The target is a SigE family RNA polymerase sigma factor from Actinomycetota: MREFEEAFDGLYGVAYRVAYRLTGERAEAEDVAQEALARAYSRWRRVDGYAEAWVSKVSANLAVDVWRRANRPGVGTAPSSRDIGHDTADRVDLHEALRTLPRRQREVLVLRYLADLPEQDVARALGCSAGTVKQHASRGLHTLRGVVAERHAHV

The starting design is a minibinder of 63 residues: MTKEQRRAIFADIFDILFEALRELNEEDGDGIKYDEEDWEMIRNGLFPGFMEILEELEEEAEQ

Here is the predicted structure of the unmutated complex.
């Protein structure tokens, strides 16, 4: 296991590069990178084996939050889900499972359980309350468990 | 339910959420383009932590 201090400069470079590409602002990218590394430090034993990927993802999520706050164009950017062309047969199955969840629940689950963000940080990123995040995470996970368990019942 | 069955279910949930992450990145994370090697690195990096979190949640719910 690497010590965090040994990995710091490399991880900072990853975080800064990702954040700068999203924000276009040096000061904002530095703030995002510092926060991402602070989160990596607090979780170092968990993330050391995949720190570059984790830091990159955390930096992107933090930079998206910064971008949304700094670039509040008039009335909201028209939210447009991707037009849905299915890329592969495997993706068709995954997309069907995803359609059982409202988009906000998908966002919460990704940020809470893949990015390992605390509820309050997810709430800030998504512009809702921490209580709402908790409810979306619980309901979304319950729905996914049901869908997946049903598919496994035929094994 | 056996532990192996539970882990298989959690792994399927991970794959679903990982695909959701990729879709959200295409919609909201523009500016950073990850190729398939990047995504595989990210996938392999996130999977162990996800499995640990869900196992902890399942054990607490059973208590």
């Amino acid at each position: 296991m690497r010590e965090f201090e040994e990995a710091f400069d490399g991880l900072y470079g990853v975080a800064y590069r990702v954040a700068y590409r999203l924000t276009g602002e040096r000061a904002e990218a530095e703030d995002v990178a510092q926060e991402a590394l602070a989160r990596a430090y607090s979780r170092w034993r968990r993330v050391d084996g995949y720190a570059e990927a984790w830091v990159s993802k955390v930096s992107a999520n933090l930079a998206v939050d910064v971008w949304r706050r700094a670039n509040r164009p008039g009335v909201g950017t028209a939210p447009s889900s991707r037009d849905i062309g299915h890329d592969t047969a495997d993706r068709v199955d995954l997309h069907e499972a995803l359609r059982t969840l409202p988009r906000r629940q998908r966002e919460v689950l990704v940020l809470r359980y893949l990015a390992d963000l605390p509820e309050q940080d997810v709430a800030r990123a998504l512009g809702c309350s921490a209580g709402t995040v908790k409810q979306h995470a619980s309901r979304g996970l319950h729905t996914l468990r049901g869908v997946v368990a049903e598919r496994h019942a035929h094994v | 339910m056996t532990k192996e069955q539970r882990r298989a279910i959690f792994a399927d949930i991970f794959d679903i959420l990982f695909e959701a992450l990729r879709e959200l990145n295409e919609e909201d994370g523009d500016g950073i383009k990850y190729d398939e090697e990047d995504w595989e690195m990210i996938r392999n990096g996130l999977f162990p932590g996800f499995m640990e979190i869900l196992e902890e949640l399942e054990e607490e719910a059973e208590q």

The site is largely helical. Target Leu94, Leu98, Val110, Leu114, Leu144 and Val148 form a hydrophobic surface bordered by arginines, including Arg103, Arg106 and Arg145. The binder lays its first helix along this surface, and a loop leads into a second helix that covers target Tyr113. Nothing here is measured: the structures and the effects on binding are all computational predictions. Each design is made from the best one so far, called the reference, and is compared with it.

We begin with I32V: predicted binding stays about where it is. Position 32 lies in the binder's loop, and neither isoleucine nor the slightly smaller valine holds a steady contact with the target in this comparison. Trimming the side chain therefore seems to cost little. The starting design remains the reference.

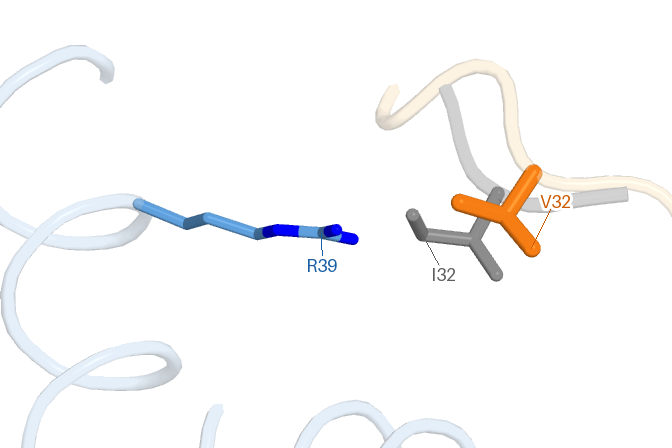
The I32V site near target Arg39, with the old side chain in gray, the new one in orange and the target in blue. These views use one predicted model apiece and draw its polar contacts as dashes; some don't hold up in repeat predictions, and the text doesn't count them.

Next comes E19L, and the predicted verdict is a gain. On the binder's first helix, Glu19 rests against target Leu98, whereas Leu19 reaches Leu94 and His95 as well. A charged carboxylate is a poor partner for leucines, so the likely benefit is that a nonpolar side chain now covers a mostly nonpolar patch. E19L is carried forward in the new reference.

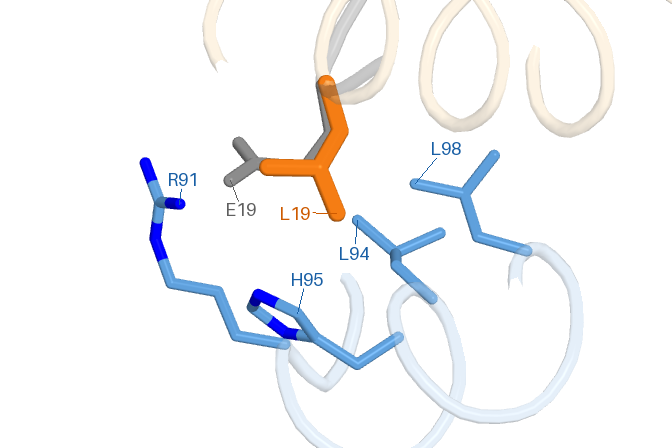
E19L among target Arg91, Leu94, His95 and Leu98.

The design with I16L, E27D and M41L is predicted to engage the target far less strongly than the reference. Beforehand, binder Ile16 nestles among target Leu94, Ala97, Leu98 and Leu144, Glu27 forms a salt bridge with target Arg103, and Met41, on the second helix, lies against target Val64 and Trp67. Afterward, the binder cannot be placed reliably. All three replacements preserve chemical class while altering shape or reach, so conservative changes are not necessarily safe, although we cannot tell which one matters. None is kept.

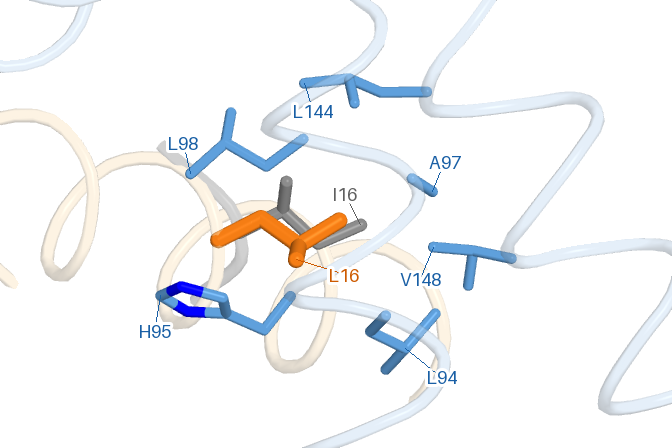
I16L with target Leu94, Ala97, Leu98 and Leu144.

D15S, R22E and L24A together: a much worse binder, by prediction. All three sit on the first helix. In the reference, Asp15 touches target Leu94, Leu24 touches target Glu107, and Arg22 lies close to the like charge of target Arg91. Reversing that charge looks helpful on paper, but this design has no dependable bound structure in which to check it. Lost packing from the two smaller side chains may outweigh any benefit. The reference stands.

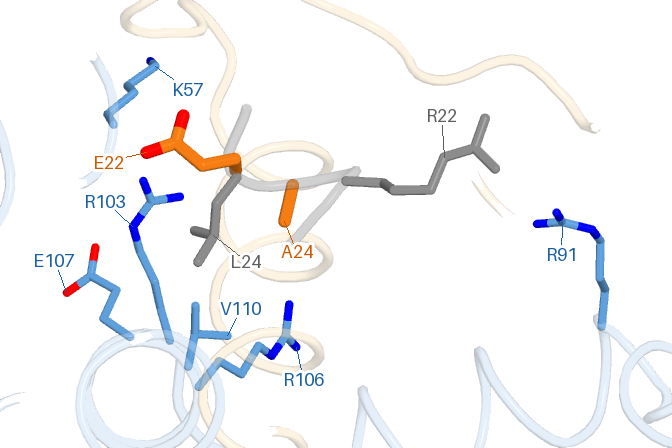
L24A and R22E, shown with target Arg91, Arg103, Arg106, Glu107 and Val110.

The binder bearing Y34L is predicted to underperform the reference. Tyr34, in the binder's loop, contacts target Asn61 and Val64 and makes a hydrogen bond to Asn61. Leucine retains only the Val64 contact. Hydrophobicity alone appears insufficient here, where tyrosine offers a longer reach, a broad ring and a polar group. Tyr34 stays.

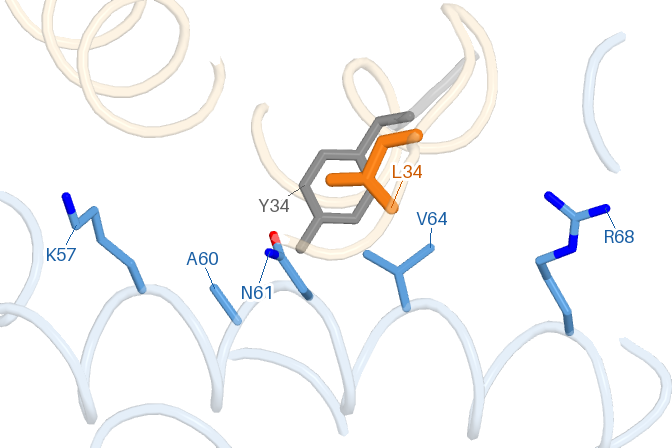
Y34L beside target Lys57, Asn61, Val64 and Arg68.

Carrying I13E, Y34N and I53Y, the binder is severely impaired in predicted binding. In the reference, Ile13 on the first helix meets target Leu141, Leu144 and Arg145, Tyr34 meets target Asn61 and Val64, and Ile53 on the second helix meets target Tyr113 and Asp116. No trustworthy arrangement emerges for the new complex. A charge placed beside leucines and the loss of the loop's aromatic ring are both plausible causes, and extra bulk at 53 may contribute. All three are dropped.

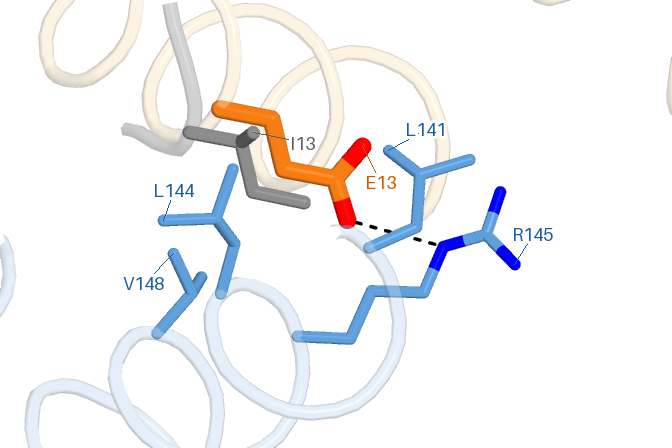
I13E with target Leu141, Leu144, Arg145 and Val148.

Now take L21K, I32S and G49V: computed binding goes down sharply. Binder Leu21, on the first helix, lies against target Val110 and Leu114. In the current reference, Ile32 touches target Asn61, while Gly49 on the second helix only grazes target Arg21. The new binding geometry is too uncertain to read. Lysine facing two hydrophobic residues is the obvious suspect, since burying a charge is costly, but it is not tested alone. The reference is unchanged.

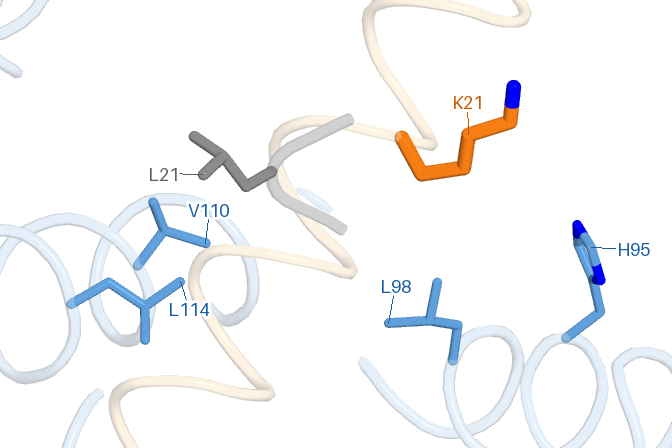
L21K with target His95, Leu98, Val110 and Leu114.

For D12E, E37A and L54M, the predicted verdict is a gain. On the first helix, Asp12 already contacts target Val148 and hydrogen-bonds to His152. The longer Glu12 keeps both interactions, leans on His152 and adds a salt bridge to target Arg151. On the second helix, position 37 has no lasting contact before or after, and Met54 keeps the leucine's contact with target Tyr113 but here loses Leu141. The added salt bridge is an attractive explanation, though the credit belongs to the set. All three join the reference.

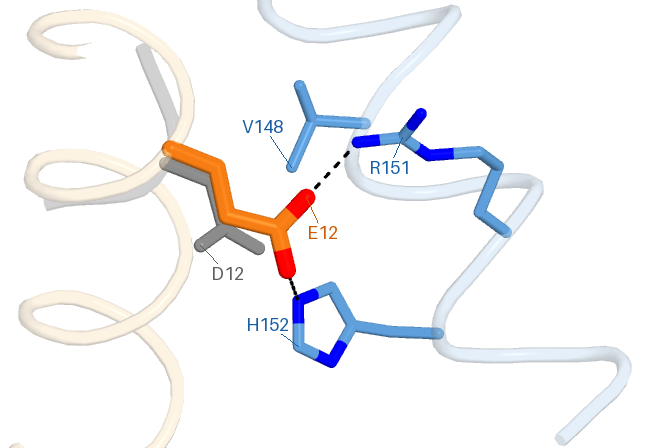
D12E beside target Val148, Arg151 and His152.

The D38K design is expected to engage the target much less strongly than the reference. Asp38, on the second helix, touches target Val64 and pairs with Arg68, whereas lysine finds no stable partner. The binder also shifts, and its loop loses both the salt bridge from Asp28 to target Lys57 and the hydrogen bond from Tyr34 to target Asn61. Turning attraction to Arg68 into repulsion probably unsettles this whole region. Asp38 is retained.

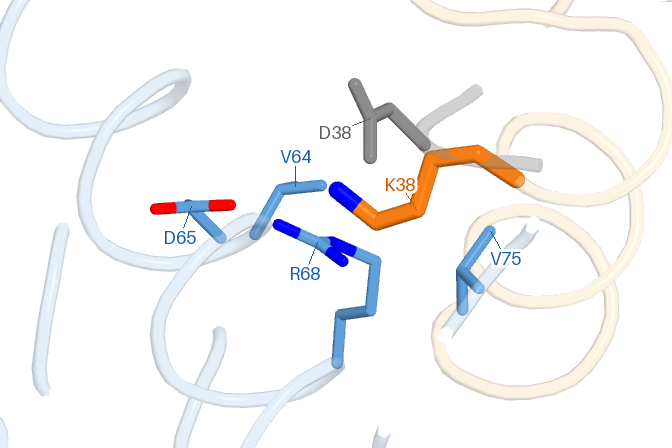
D38K with target Val64, Asp65, Arg68 and Val75.

I16K, D28N and I53L: a far worse binder in the prediction. In the reference, Ile16 sits among target Ala97, Leu98 and Leu144, the loop's Asp28 pairs with target Lys57, and Ile53 contacts target Tyr113 and Asp116. With no reliable placement for the new design, we can reason only from chemistry. Lysine brings charge into a hydrophobic cluster, asparagine removes the charge a salt bridge needs, and leucine changes the branching at 53. The set is discarded.

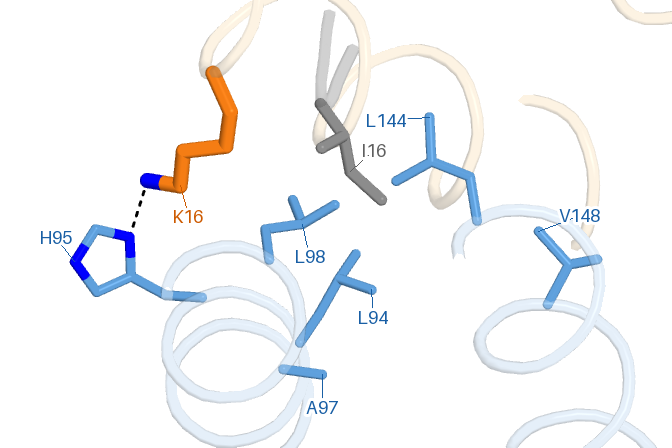
I16K among target Leu94, Ala97, Leu98 and Leu144.

The binder bearing F14T, E40I and L46M is predicted to fall far below the reference. Phe14, on the first helix, rests on target Leu114. The other two positions, on the second helix, make only glancing contacts: Glu40 with target Ser80, and Leu46 with target Arg21, Leu22 and Leu114. The new design yields no convincing complex. Threonine is smaller than phenylalanine and less suited to a helix, which may matter, but the other replacements could also disturb the binder's fold. None is carried forward.

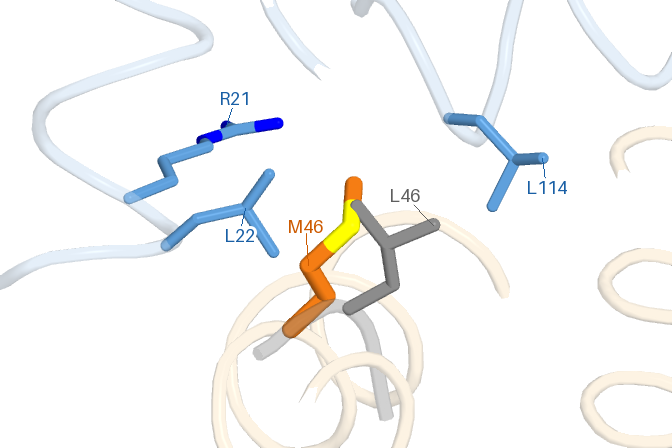
L46M near target Arg21, Leu22 and Leu114.

Carrying L24F, the binder improves on the reference in predicted binding. Leu24, late in the first helix, contacts target Glu107 and Val110. Phenylalanine keeps both and extends to target Arg103 and Arg106. Arginine has a long hydrocarbon stem and a flat charged end, either of which can lie against an aromatic ring, so the larger side chain probably covers this edge of the site more fully. L24F enters the reference.

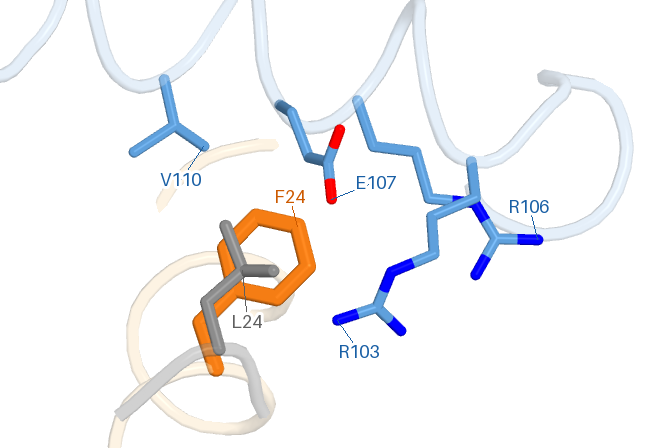
L24F with target Arg103, Arg106, Glu107 and Val110.

Consider Y34S: modelled binding goes down. Tyrosine's contacts with target Asn61 and Val64 disappear, and serine merely brushes target Arg21 as the binder shifts. Binder Ile32 loses target Asn61, and Asp38 loses target Val64 and Arg68. A hydrogen bond from binder Glu23 to target His95 and a contact between Phe24 and target Trp67 appear, but evidently do not compensate. Together with Y34L, this suggests that tyrosine helps seat the loop in a way the smaller side chains cannot. The reference keeps Tyr34.

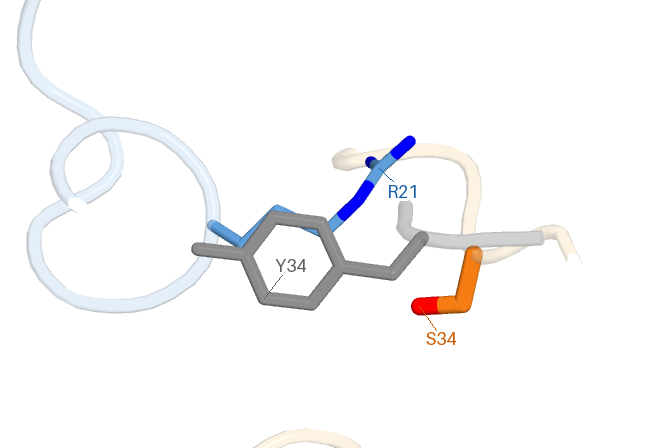
Y34S with target Arg21.

We turn to L17Y, where the computed verdict is a large loss. Leu17, in the middle of the first helix, fits among target Leu109, Leu114 and Leu144. With tyrosine there, the binder has no well-defined position on the target. A space lined with leucines probably has neither room for the ring nor a partner for its hydroxyl, so the benefit of an aromatic at 24 does not transfer to this setting. Leu17 stays.

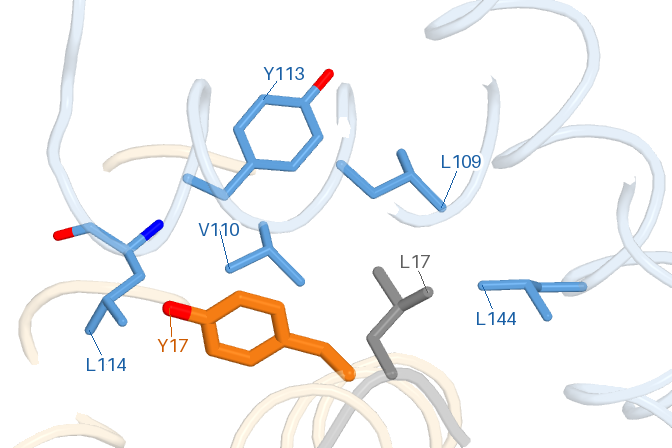
L17Y among target Leu109, Val110, Tyr113, Leu114 and Leu144.

The design with D35T, M41F and G49N is predicted to engage the target more strongly than the reference. On the second helix, Met41 contacts target Leu22 and Trp67, and Phe41 adds Ala63 and Val64. Gly49 has no steady contact, while Asn49 lies against target Arg21 and hydrogen-bonds to Asp116. There are costs too: Thr35, in the loop, gives up the aspartate's salt bridge to target Arg72, and binder Ile13 loses touch with target Leu141. The added packing and hydrogen bond plausibly outweigh these, though their contributions cannot be separated. This becomes the reference.

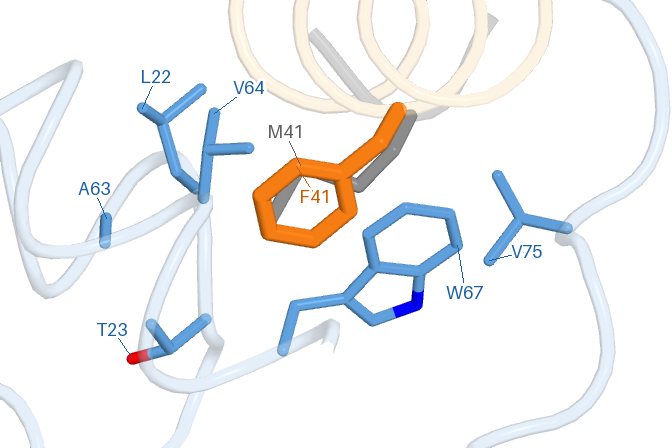
M41F with target Leu22, Ala63, Val64 and Trp67.

I32T: essentially no change in predicted binding. The loop's Ile32 rests against target Asn61, which threonine only skims. Meanwhile, target Lys57 loses its salbridge partner, binder Asp28, and gains a hydrogen bond with binder Asn25. These changes may roughly cancel. As with I32V, the position tolerates a smaller branched side chain, and the reference stays as it is.

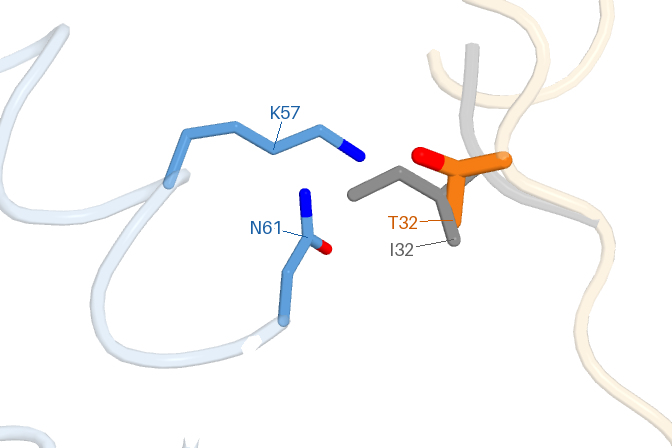
I32T beside target Lys57 and Asn61.

The binder bearing D28E is predicted to perform much like the reference. Both acids form a salt bridge from the loop to target Lys57, and glutamate also lies against that lysine. The extra length brings no clear benefit, perhaps because aspartate already reaches its partner. The replacement is not adopted.

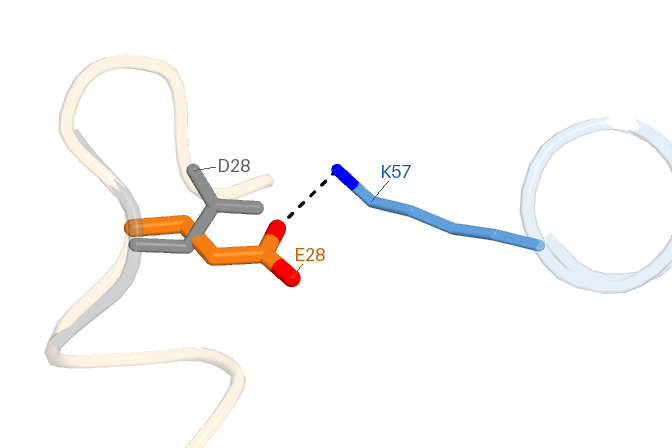
D28E with target Lys57.

The best design overall carries D12E, E19L, L24F, D35T, E37A, M41F, G49N and L54M. Its interface is modelled with confidence, and it is predicted to bind far better than the starting design. Its sequence is: MTKEQRRAIFAEIFDILFLALREFNEEDGDGIKYTEADWEFIRNGLFPNFMEIMEELEEEAEQ

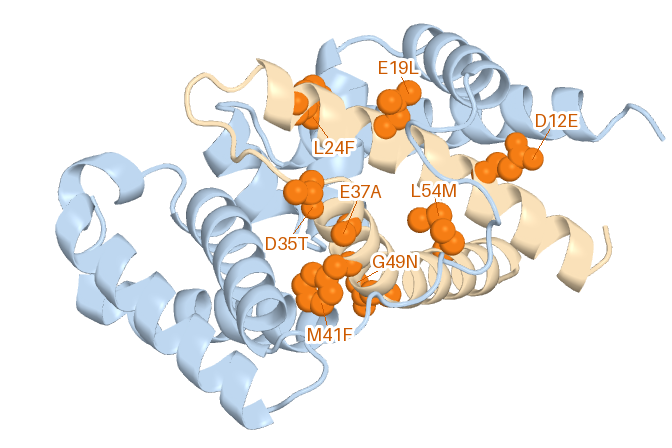
The whole final complex, with the target in pale blue, the binder in pale orange and the side chains that differ from the start as orange spheres.

What the predictions favor against this target is, first, a continuous hydrophobic face on the binder's first helix. Ile13, Phe14, Ile16, Leu17 and Leu21 cover the surface around target Leu98, Val110, Leu114 and Leu144. Leucine at 19 and phenylalanine at 24 extend that face, and each improves predicted binding as a single replacement. On the second helix, Phe50, Ile53, Met54 and Leu57 gather around target Tyr113, while Phe41 covers the patch around target Val64 and Trp67. In the loop, tyrosine is preferred at 34, although its hydrogen bond to target Asn61 is absent from the final model and may not be the whole reason. Position 32 accepts isoleucine, valine or threonine.

Around this core, the predictions favor acids facing the target's basic residues: binder Asp38 opposite Arg68, either acid at 28 opposite Lys57, and glutamates at 12, 27 and 58 opposite Arg151, Arg103 and Arg145. Binder Asn49 supplies a polar partner for target Asp116. The support for Glu12, Phe41, Asn49 and Met54 comes only from combined replacements, and several other positions are judged mainly by their contacts. The clearest things to avoid are a positive charge at 38, tyrosine at 17 and a smaller side chain at 34. Charges at 13, 16 or 21 are also suspect, since every design containing one shows a large predicted loss, though always alongside other changes.